Scientist: The target is the gamma-glutamylcyclotransferase AIG2-like domain-containing protein from Novosphingobium, possibly just one domain of it.

Target sequence: MKKRFFFYGTLTHAHDNPVTRAVLPLLGPARRGWVRGRLHAVRHGEGWYPVLTPVSAGSVSGRVFGYVYDSGPRFTRATLRLLDSYENCDPRRPARSEYRRRTVTVHVPGQGTVRADAYLFNRPLHPGLCPIPGGDFAAFIATRGLSALGSGRAGARRR

Starting binder: SISAFEEYLKQLSEEELEDLKKILEAMMEDSRTGHSSGFFRPHFPKRRNIREQLELVEEELRKKEEEEEER

Modelled complex:
């Protein structure tokens, strides 16, 4: 099937995890871009993952950086269903989902804008969320010496 | 539900099913597959749901293998 995604978190080529390694071969090359919105980090155990909140027209806008991927020829509706399941996104039960998948406008420097699907946070913001003012999850992880959720050693403890 | 996912799998080639199997196996290795957003899901890990999908994909692959051997 033909799809385009904007990924801004752990499911990008910038993070080494088993699911990303299995999914990226089904996608085209990455194009760096950004969307209007706000980014927060969520701590879960020893790992972190980001949530993207859309910004309505007329509000203070921020930039959230990520990558655009087009679907490859082997990407199917079943592939999309697995991605939605992995992102805790059930389009039949939106009130029960942590994320919702919505089409957003992505700014791609040198190429104007494109329309792509992004997983948006579907829960109320709360004090446990850590703002990422720079809008770049990979930079947030790197500059603070943190680990992305599922980054290779989730079950391994340093002893 | 379950019949809809099975209908999709029956329409896929062996190569497409192998791609799905790799994704599901990766999700099983990833400890965060048990993470729930909480209030609207049982406390049980999502791992069971991923395992069910993997079993369906593996069964469909087995059926395609048997059909090929019978030809």
């Amino acid at each position: 099937m033909k799809k385009r995604f904007f990924f801004y978190g752990t499911l990008t080529h910038a993070h080494d995890n088993p699911v990303t390694r299995a999914v990226l071969p089904l996608l085209g090359p990455a194009r760096r871009g950004w969307v209007r919105g706000r980014l927060h980090a969520v701590r879960h155990g020893e790992g972190w993952y980001p949530v993207l909140t859309p910004v309505s027209a007329g509000s203070v806008s921020g930039r959230v950086f990520g990558y655009v991927y087009d679907s490859g020829p082997r990407f199917t509706r079943a592939t999309l269903r697995l991605l939605d399941s992995y992102e805790n996104c059930d389009p039949r039960r939106p009130a029960r989902s942590e994320y919702r998948r919505r089409t957003v406008t992505v700014h791609v420097p040198g190429q104007g804008t494109v329309r792509a699907d992004a997983y948006l946070f579907n829960r109320p913001l709360h004090p446990g969320l850590c703002p990422i003012p720079g809008g770049d999850f990979a930079a947030f992880i790197a500059t603070r010496g943190l680990s992305a959720l599922g980054s290779g050693r989730a079950g391994a403890r340093r002893r | 539900s379950i019949s809809a996912f099975e209908e999709y799998l029956k329409q896929l080639s062996e190569e497409e099913l192998e791609d799905l199997k790799k994704i599901l196996e990766a999700m099983m290795e990833d400890s965060r597959t048990g993470h729930s957003s909480g209030f609207f899901r049982p406390h049980f890990p999502k791992r069971r749901n991923i395992r069910e999908q993997l079993e369906l994909v593996e069964e469909e692959l087995r059926k395609k293998e048997e059909e090929e051997e019978e030809r």

Colleague: All the structures and binding outcomes here are computed, not measured.

Scientist: What do p.Asp19Val and p.Leu20Ile do in the binder's second helix?

Colleague: The pair is predicted to bind more weakly. Val19 still touches the target's Leu26 but cannot make aspartate's salt bridge with Arg74. Ile20, branched closer to the backbone than leucine, keeps the target's Ala78 and Leu82 but loses Thr79, and the binder shifts. Either loss could matter. The starting design remains the template, the design we build on.

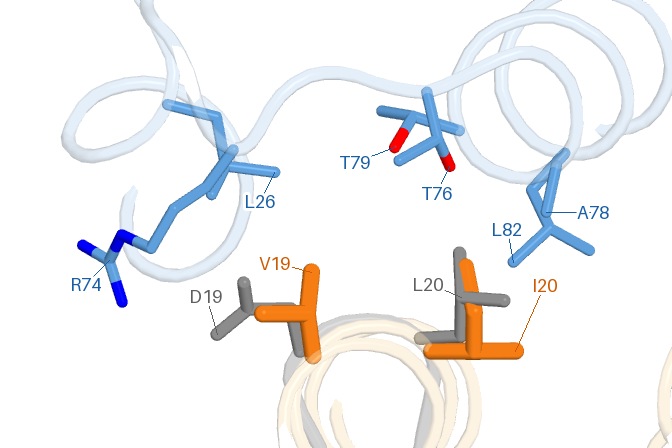
The replacements p.Asp19Val and p.Leu20Ile near the target's Leu26, Arg74, Thr79 and Leu82, with old side chains gray, new ones orange and target residues blue. These views use one predicted model apiece and draw its polar contacts as dashes; a bond that most other predictions lack is treated as absent in the text.

Scientist: And p.Ala26Asp in that helix, with p.Phe40Tyr in the binder's long loop?

Colleague: Predicted affinity is far lower, and no reliable binding arrangement emerges. Ala26 rested against the target's Pro18 and Val19, while Phe40 only grazed its Arg123. A charge beside that nonpolar pair could be costly, but this is an inference, and the tyrosine may contribute.

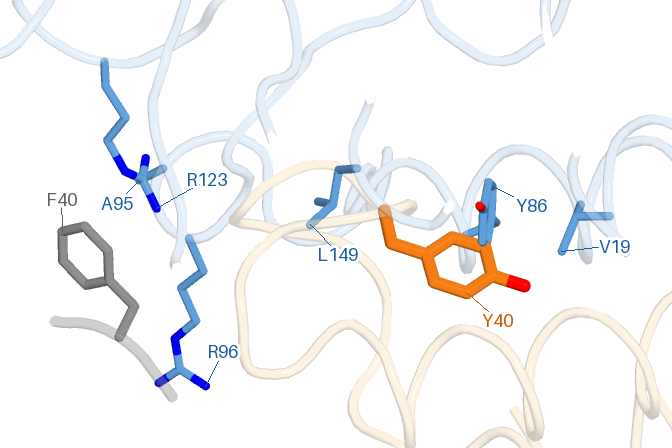
The p.Phe40Tyr variant laid onto the earlier pose, with the target's Tyr86, Arg123 and Leu149.

Scientist: What about p.Glu15Gln and p.Ala26Gly, both in the second helix?

Colleague: They are predicted to be severely damaging, and the binder's placement is again uncertain. Glu15 lay against the target's Arg74, and glutamine removes its charge. Glycine removes the methyl group that met the target's Pro18 and Val19, and tends to destabilize helices. This trial cannot separate those effects.

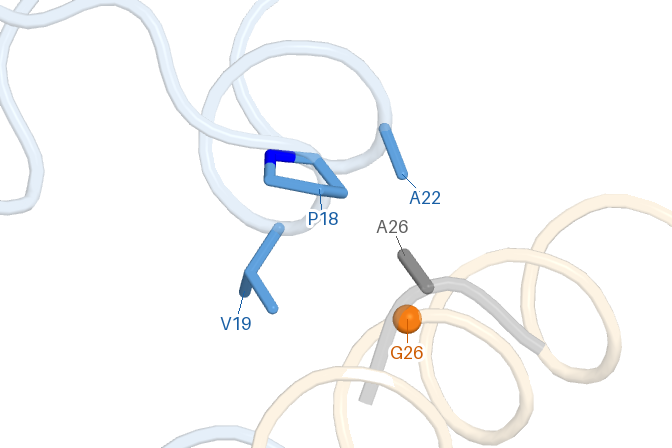
The p.Ala26Gly variant laid onto the earlier pose, by the target's Pro18, Val19 and Ala22.

Scientist: How do p.Glu16Gln and p.Asp30Met fare, toward opposite ends of that helix?

Colleague: This design is predicted to bind more tightly and becomes the template. Gln16 touches the target's Thr76, as glutamate did. Asp30 made a hydrogen bond to the target's Tyr86; with the binder repositioned, Met30 lies against that ring and also Pro18, Val19 and Gly150. A flexible, hydrophobic side chain plausibly suits this largely nonpolar patch, though Gln16 may share the credit.

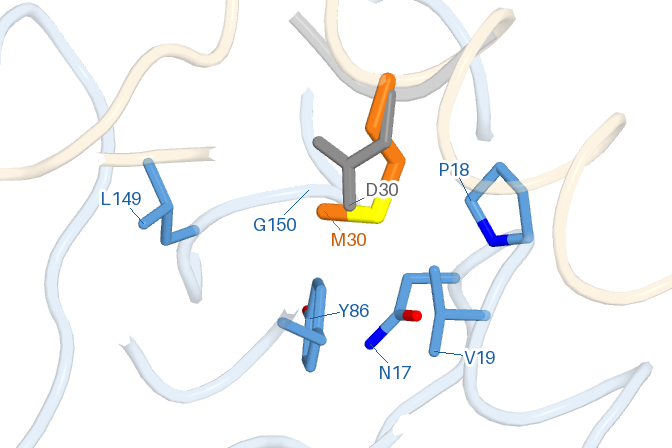
The replacement p.Asp30Met among the target's Pro18, Val19, Tyr86 and Gly150.

Scientist: From there, what of p.Glu15Asp and p.Met27Leu in the same helix?

Colleague: Predicted affinity is about the same, so the template stands. Glu15 forms a salt bridge with the target's Arg74 in this template; the shorter Asp15 touches Arg74 and makes a backbone hydrogen bond instead. Leu27 keeps methionine's contact with the target's Tyr86 and adds Val19, but the binder shifts and its Leu20 leaves the target's Leu82. The gains and losses may cancel.

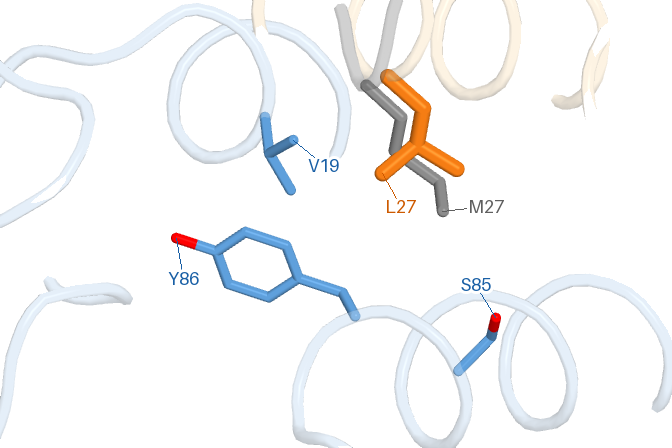
The replacement p.Met27Leu beside the target's Val19, Ser85 and Tyr86.

Scientist: Suppose we pair p.Glu15Ala with p.Pro45Gln in the long loop?

Colleague: Both together are predicted to be tolerated, without displacing the template. Ala15 gives up the salt bridge to the target's Arg74 but makes a backbone hydrogen bond with it as the binder moves. Pro45 sat against the target's Ser85 and Tyr86, whereas Gln45 finds no lasting partner. Neither original side chain seems essential.

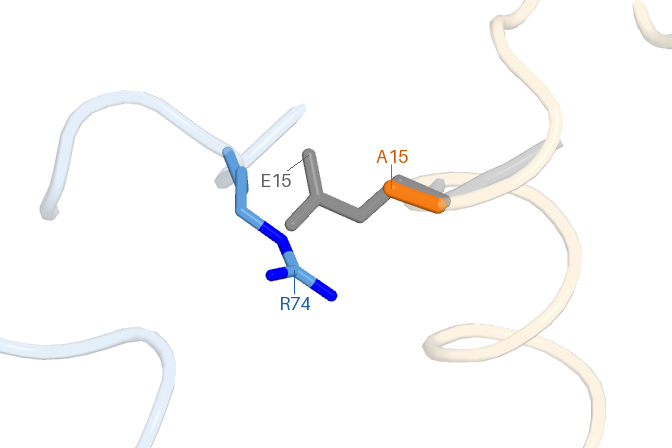
The replacement p.Glu15Ala next to the target's Arg74.

Scientist: What happens with p.Ile23Tyr in the second helix and p.His35Tyr in the loop?

Colleague: The variant is predicted to bind much more weakly. Ile23 fitted against the target's Ala22, Val23 and Leu82. Tyr23 loses Ala22, reaches Val19, Thr79 and Leu83, and hydrogen-bonds to the backbone of Leu82 and Leu83 as the binder shifts. Tyr35 loses histidine's contact with the target's Leu149. I suspect the ring at 23 is too bulky between these target helices, despite its new contacts, but it isn't tested alone.

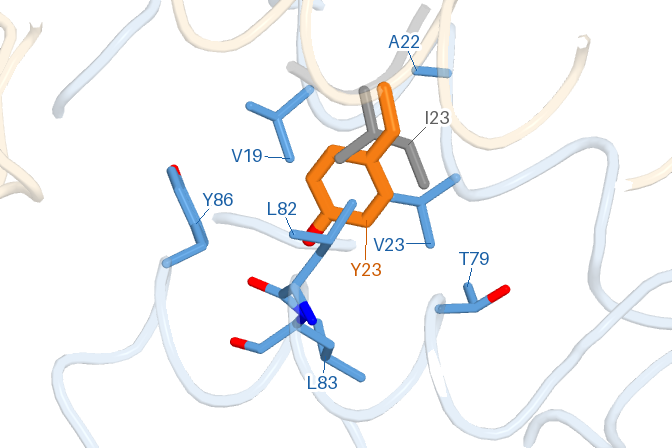
The replacement p.Ile23Tyr among the target's Val19, Ala22, Val23, Leu82 and Leu83.

Scientist: And p.Tyr8Asp in the first helix, with p.Gly38Glu in the loop?

Colleague: These are predicted to be advantageous, and both enter the template. Tyr8 leaned on the target's Arg77 and Ala78; Asp8 keeps Arg77 and forms salt bridges with both it and Arg81. Gly38 only brushed the target, and Glu38 has no consistent contact. An acid suits those arginines, but removing tyrosine or altering the loop could also explain the gain.

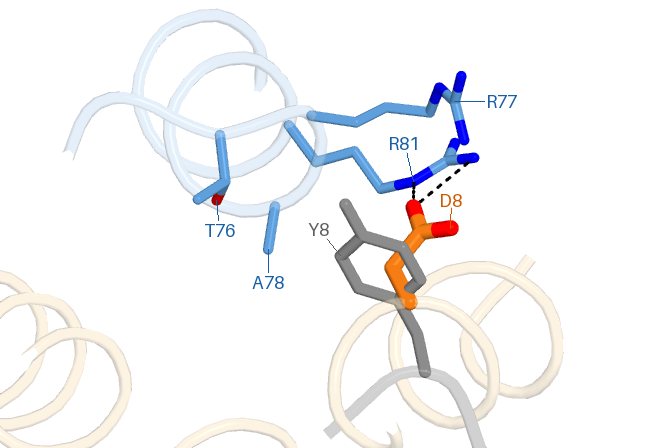
The replacement p.Tyr8Asp by the target's Arg77, Ala78 and Arg81.

Scientist: What do p.Asp19Ser in the second helix and p.Arg41Gln in the loop do?

Colleague: Predicted affinity hardly changes, and neither is kept. Ser19 retains the target's Leu26 but loses Arg74, salt bridge included. Gln41 settles against the target's His44, which arginine only skimmed. The binder's His43 gains a hydrogen bond to the target's Glu87, while its Phe40 loses one to His44. The bridge from position 19 looks dispensable here.

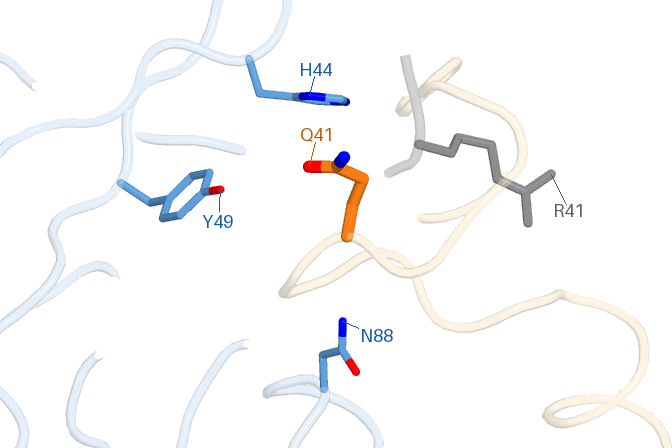
The replacement p.Arg41Gln near the target's His44, Tyr49 and Asn88, with the old binder laid onto the new pose.

Scientist: How about p.His35Gln and p.Ser37Lys, both in that loop?

Colleague: They are predicted to be tolerated, and the template stays. Neither original residue holds the target steadily in this template. Gln35 just reaches the target's Leu149 and Gly150, and Lys37 forms a salt bridge with its Glu87. Such a bridge may be worth little on a mobile loop exposed to water.

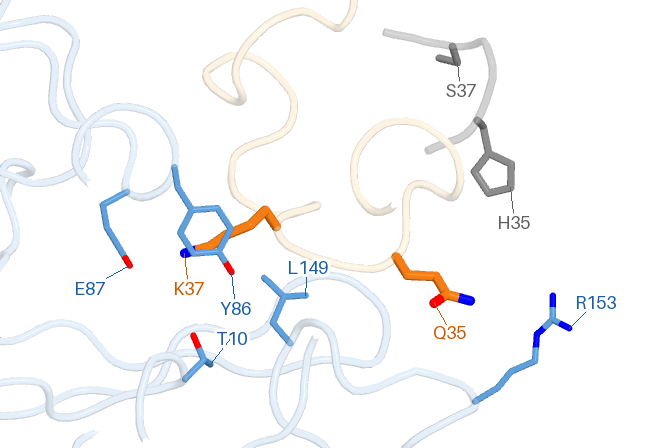
The replacements p.His35Gln and p.Ser37Lys near the target's Glu87 and Leu149, with the old binder laid onto the new pose.

Scientist: Back in the second helix, what of p.Asp19Pro with p.Leu20Asn?

Colleague: The design is predicted to bind about as tightly, so we keep the template. Pro19 touches the target's Leu26 and Arg74, but the salt bridges from binder positions 19 and 15 both disappear. Asn20 loses the target's Ala78, keeps Leu82 and hydrogen-bonds to Thr79, which leucine simply rested against. Those bonds may offset the lost hydrophobic surface. The contacts don't explain why a proline in this helix is accepted.

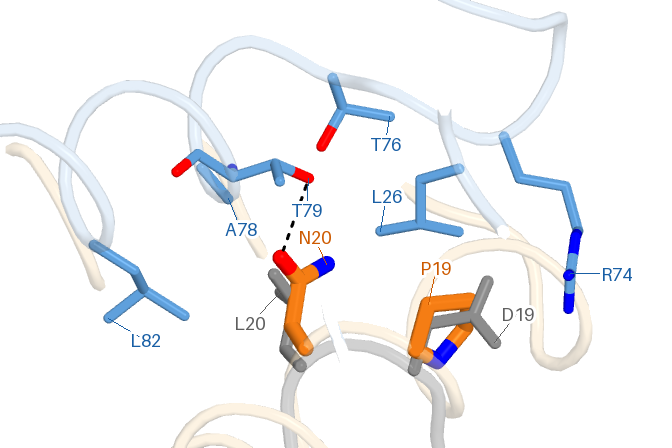
The replacements p.Asp19Pro and p.Leu20Asn by the target's Leu26, Arg74, Thr79 and Leu82.

Scientist: And p.Pro42Thr with p.His43Arg in the loop?

Colleague: The predicted effect is neutral, leaving the template as it is. Thr42 loses proline's faint contacts with the target's His44 and Asn88. His43 lay against the target's Tyr49 and Leu149; Arg43 instead makes a salt bridge to Glu98 and a backbone hydrogen bond with Asn88. The binder's Phe39 takes over Tyr49 and Leu149, so the loop appears to trade one set of contacts for another.

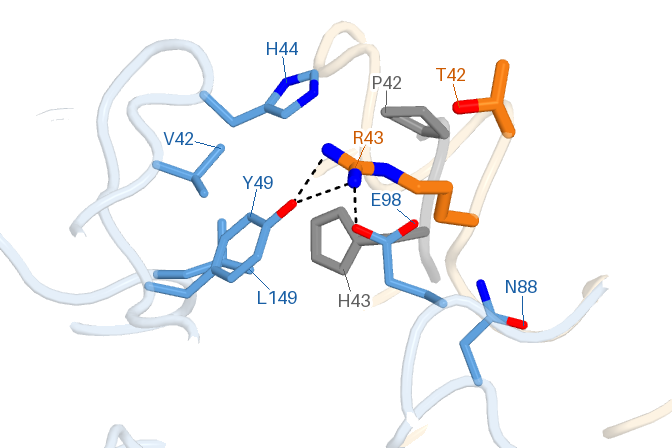
The replacements p.Pro42Thr and p.His43Arg near the target's Tyr49, Asn88, Glu98 and Leu149.

Scientist: What about p.Ala26Gln in the second helix and p.Phe40Trp in the loop?

Colleague: Predicted affinity stays level, and neither carries forward. Gln26 keeps alanine's contacts with the target's Pro18 and Val19, though the binder's Glu29 and Met30 lose Pro18. Trp40 lacks the backbone hydrogen bond Phe40 made with the target's His44. Position 26 thus has room for more than a methyl group. Glutamine favors helices more than aspartate or glycine does, which could explain the contrast with those trials.

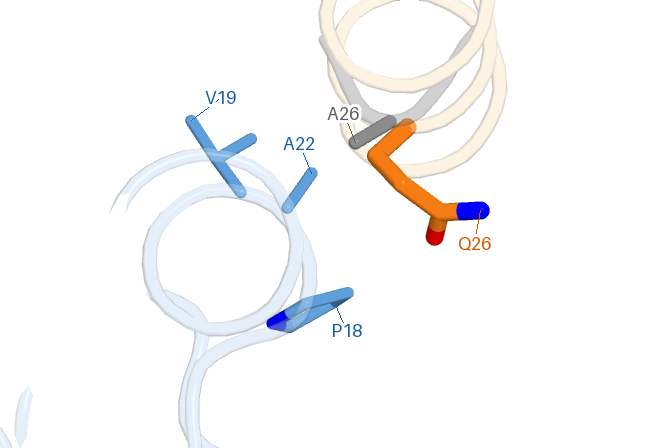
The replacement p.Ala26Gln against the target's Pro18, Val19 and Ala22.

Scientist: What if p.His43Arg comes with p.Pro45Glu, also in the loop?

Colleague: That combination is predicted to be tolerated, with no change of template. Position 43 leaves the target's Tyr49 and Leu149, and position 45 leaves its Ser85, with no steady new partners. The binder shifts, and its Phe40 and Phe44 lose their contacts too. Shedding so much at no evident cost suggests the loop contributes little.

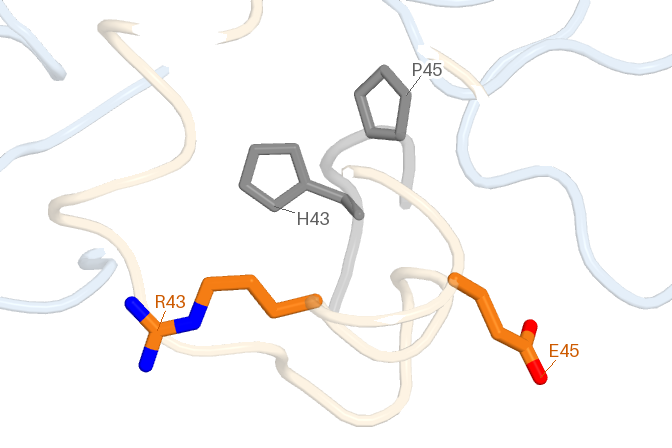
The replacements p.His43Arg and p.Pro45Glu, with the old binder laid onto the new pose and no target residue near enough to draw.

Scientist: How do p.Asp8Glu in the first helix and p.Glu29His in the second compare?

Colleague: Binding is predicted to be much the same, so the template holds. The longer Glu8 touches the target's Arg77 and Arg81 but forms a salt bridge only with Arg81. His29 loses glutamate's contact with the target's Pro18. Either acid seems acceptable at position 8.

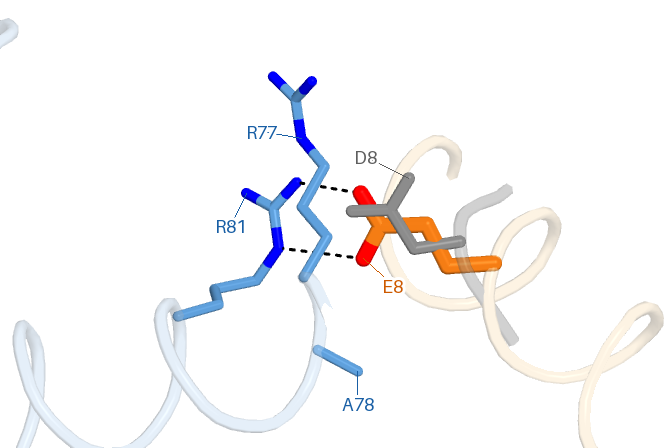
The replacement p.Asp8Glu beside the target's Arg77, Ala78 and Arg81.

Scientist: And p.Ala4Phe in the first helix, with p.Leu24Gln in the second?

Colleague: Predicted affinity is lower. Phe4 lies against the target's Arg81, which alanine scarcely reached. Gln24 still meets the target's Leu82, but offers a polar amide where leucine offered hydrocarbon. The binder's Phe40, Phe44 and Pro45 also lose contacts, though similar losses were tolerated before. A poorer match to Leu82 is plausible, but the added ring could be responsible.

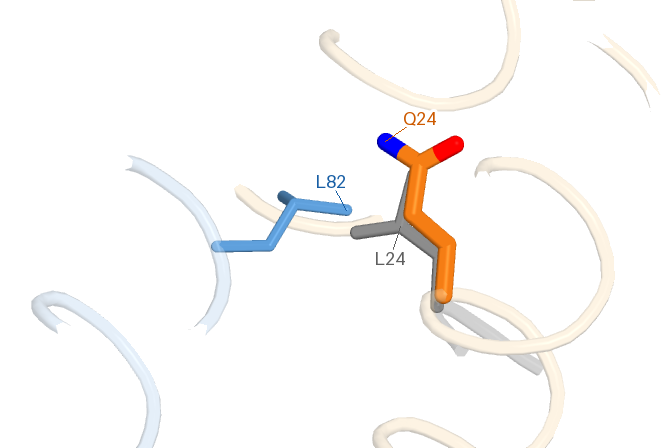
The replacement p.Leu24Gln next to the target's Leu82.

Scientist: What do p.Ser1Ala at the binder's amino terminus and p.Leu20Tyr in the second helix do?

Colleague: They are predicted to be strongly damaging. Position 1 only grazes the target's Arg92 either way. Tyr20 keeps the target's Ala78 and Leu82 but loses Thr79. The binder's Phe5 also loses Ala78 and Leu82, and its Asp8 no longer rests against Arg77, suggesting that the ring crowds the first helix. Both isoleucine and tyrosine at 20 lost Thr79, whereas the tolerated asparagine held it.

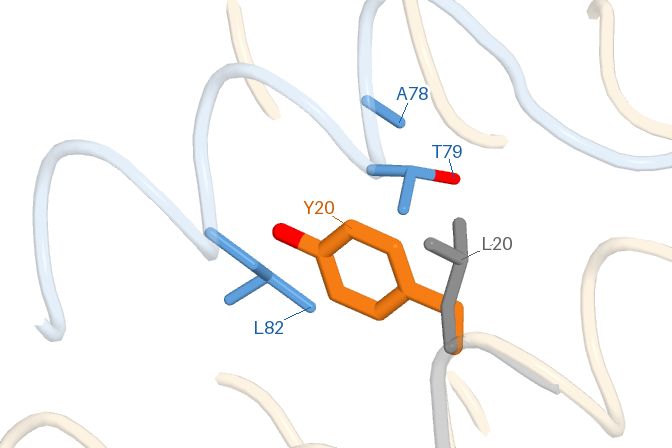
The replacement p.Leu20Tyr by the target's Ala78, Thr79 and Leu82.

Scientist: What about p.Leu12Ile, between the first two helices, with p.Glu15Gln?

Colleague: Predicted affinity is essentially unchanged, as is the template. Ile12 touches the target's Thr76 just as leucine did, and Gln15 stays against its Arg74 without the salt bridge. That points toward Gly26 as the trouble in the earlier trial containing Gln15, although the template was different then.

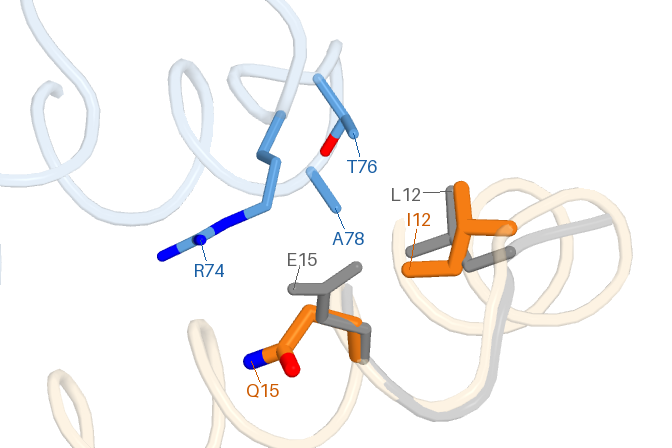
The replacements p.Leu12Ile and p.Glu15Gln near the target's Arg74, Thr76 and Ala78.

Scientist: And p.Asp8Ala in the first helix, with p.Gln53His in the third?

Colleague: These are predicted to be tolerated, but are not adopted. Ala8 loses the salt bridges to the target's Arg77 and Arg81 and has no stable contact. His53, like glutamine, is only at the fringe of the target's Leu82. So the earlier gain may owe more to removing Tyr8 or adding Glu38 than to the salt bridges.

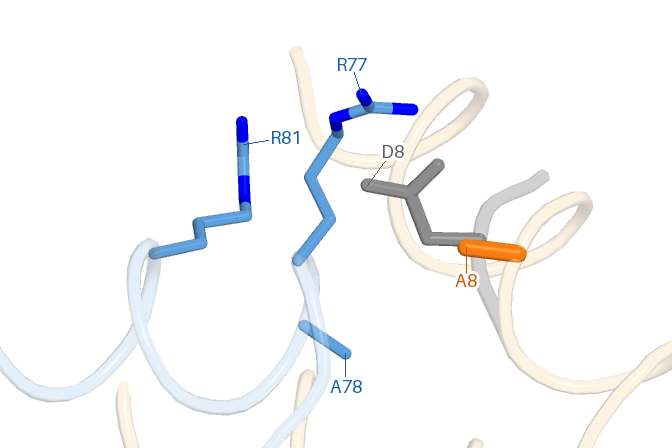
The replacement p.Asp8Ala by the target's Arg77, Ala78 and Arg81.

Scientist: Which design comes out best overall?

Colleague: The one carrying p.Tyr8Asp, p.Glu16Gln, p.Asp30Met and p.Gly38Glu. It is predicted to bind far more tightly than the start, with a confidently modelled interface.

Final binder: SISAFEEDLKQLSEEQLEDLKKILEAMMEMSRTGHSSEFFRPHFPKRRNIREQLELVEEELRKKEEEEEER

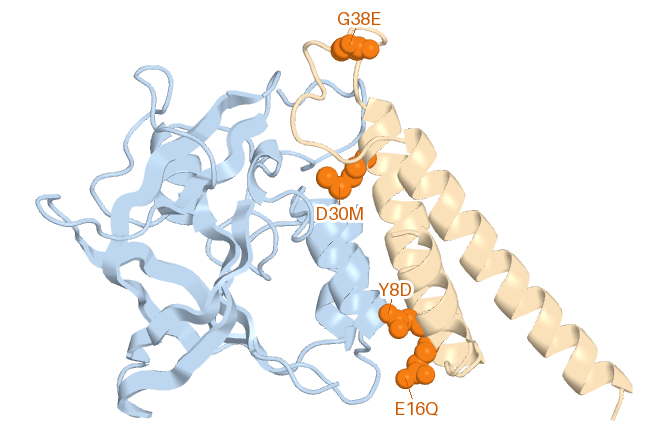
The whole final complex, with the target pale blue, the binder pale orange and side chains that differ from the start as orange spheres.

Scientist: So what does this target want from a binder?

Colleague: The predictions favor a mostly hydrophobic helical face, although paired replacements leave individual roles inferred. The binder's Phe5, Leu20, Ile23 and Leu24 gather around the target's Leu82, while its Ala26, Met27 and Met30 cover the patch formed by Pro18, Val19 and Tyr86. Favored choices are leucine or asparagine at 20, reaching the target's Thr79; aliphatic side chains at 23 and 24; alanine or glutamine at 26; methionine or leucine at 27; and methionine at 30.

Acids at binder positions 8, 15 and 19 complement the target's arginines, but each appears replaceable, and the long loop accepts varied chemistry. The predictions argue most against tyrosine at 20 or 23 and aspartate or glycine at 26, and more mildly against pairing Val19 with Ile20, or Phe4 with Gln24.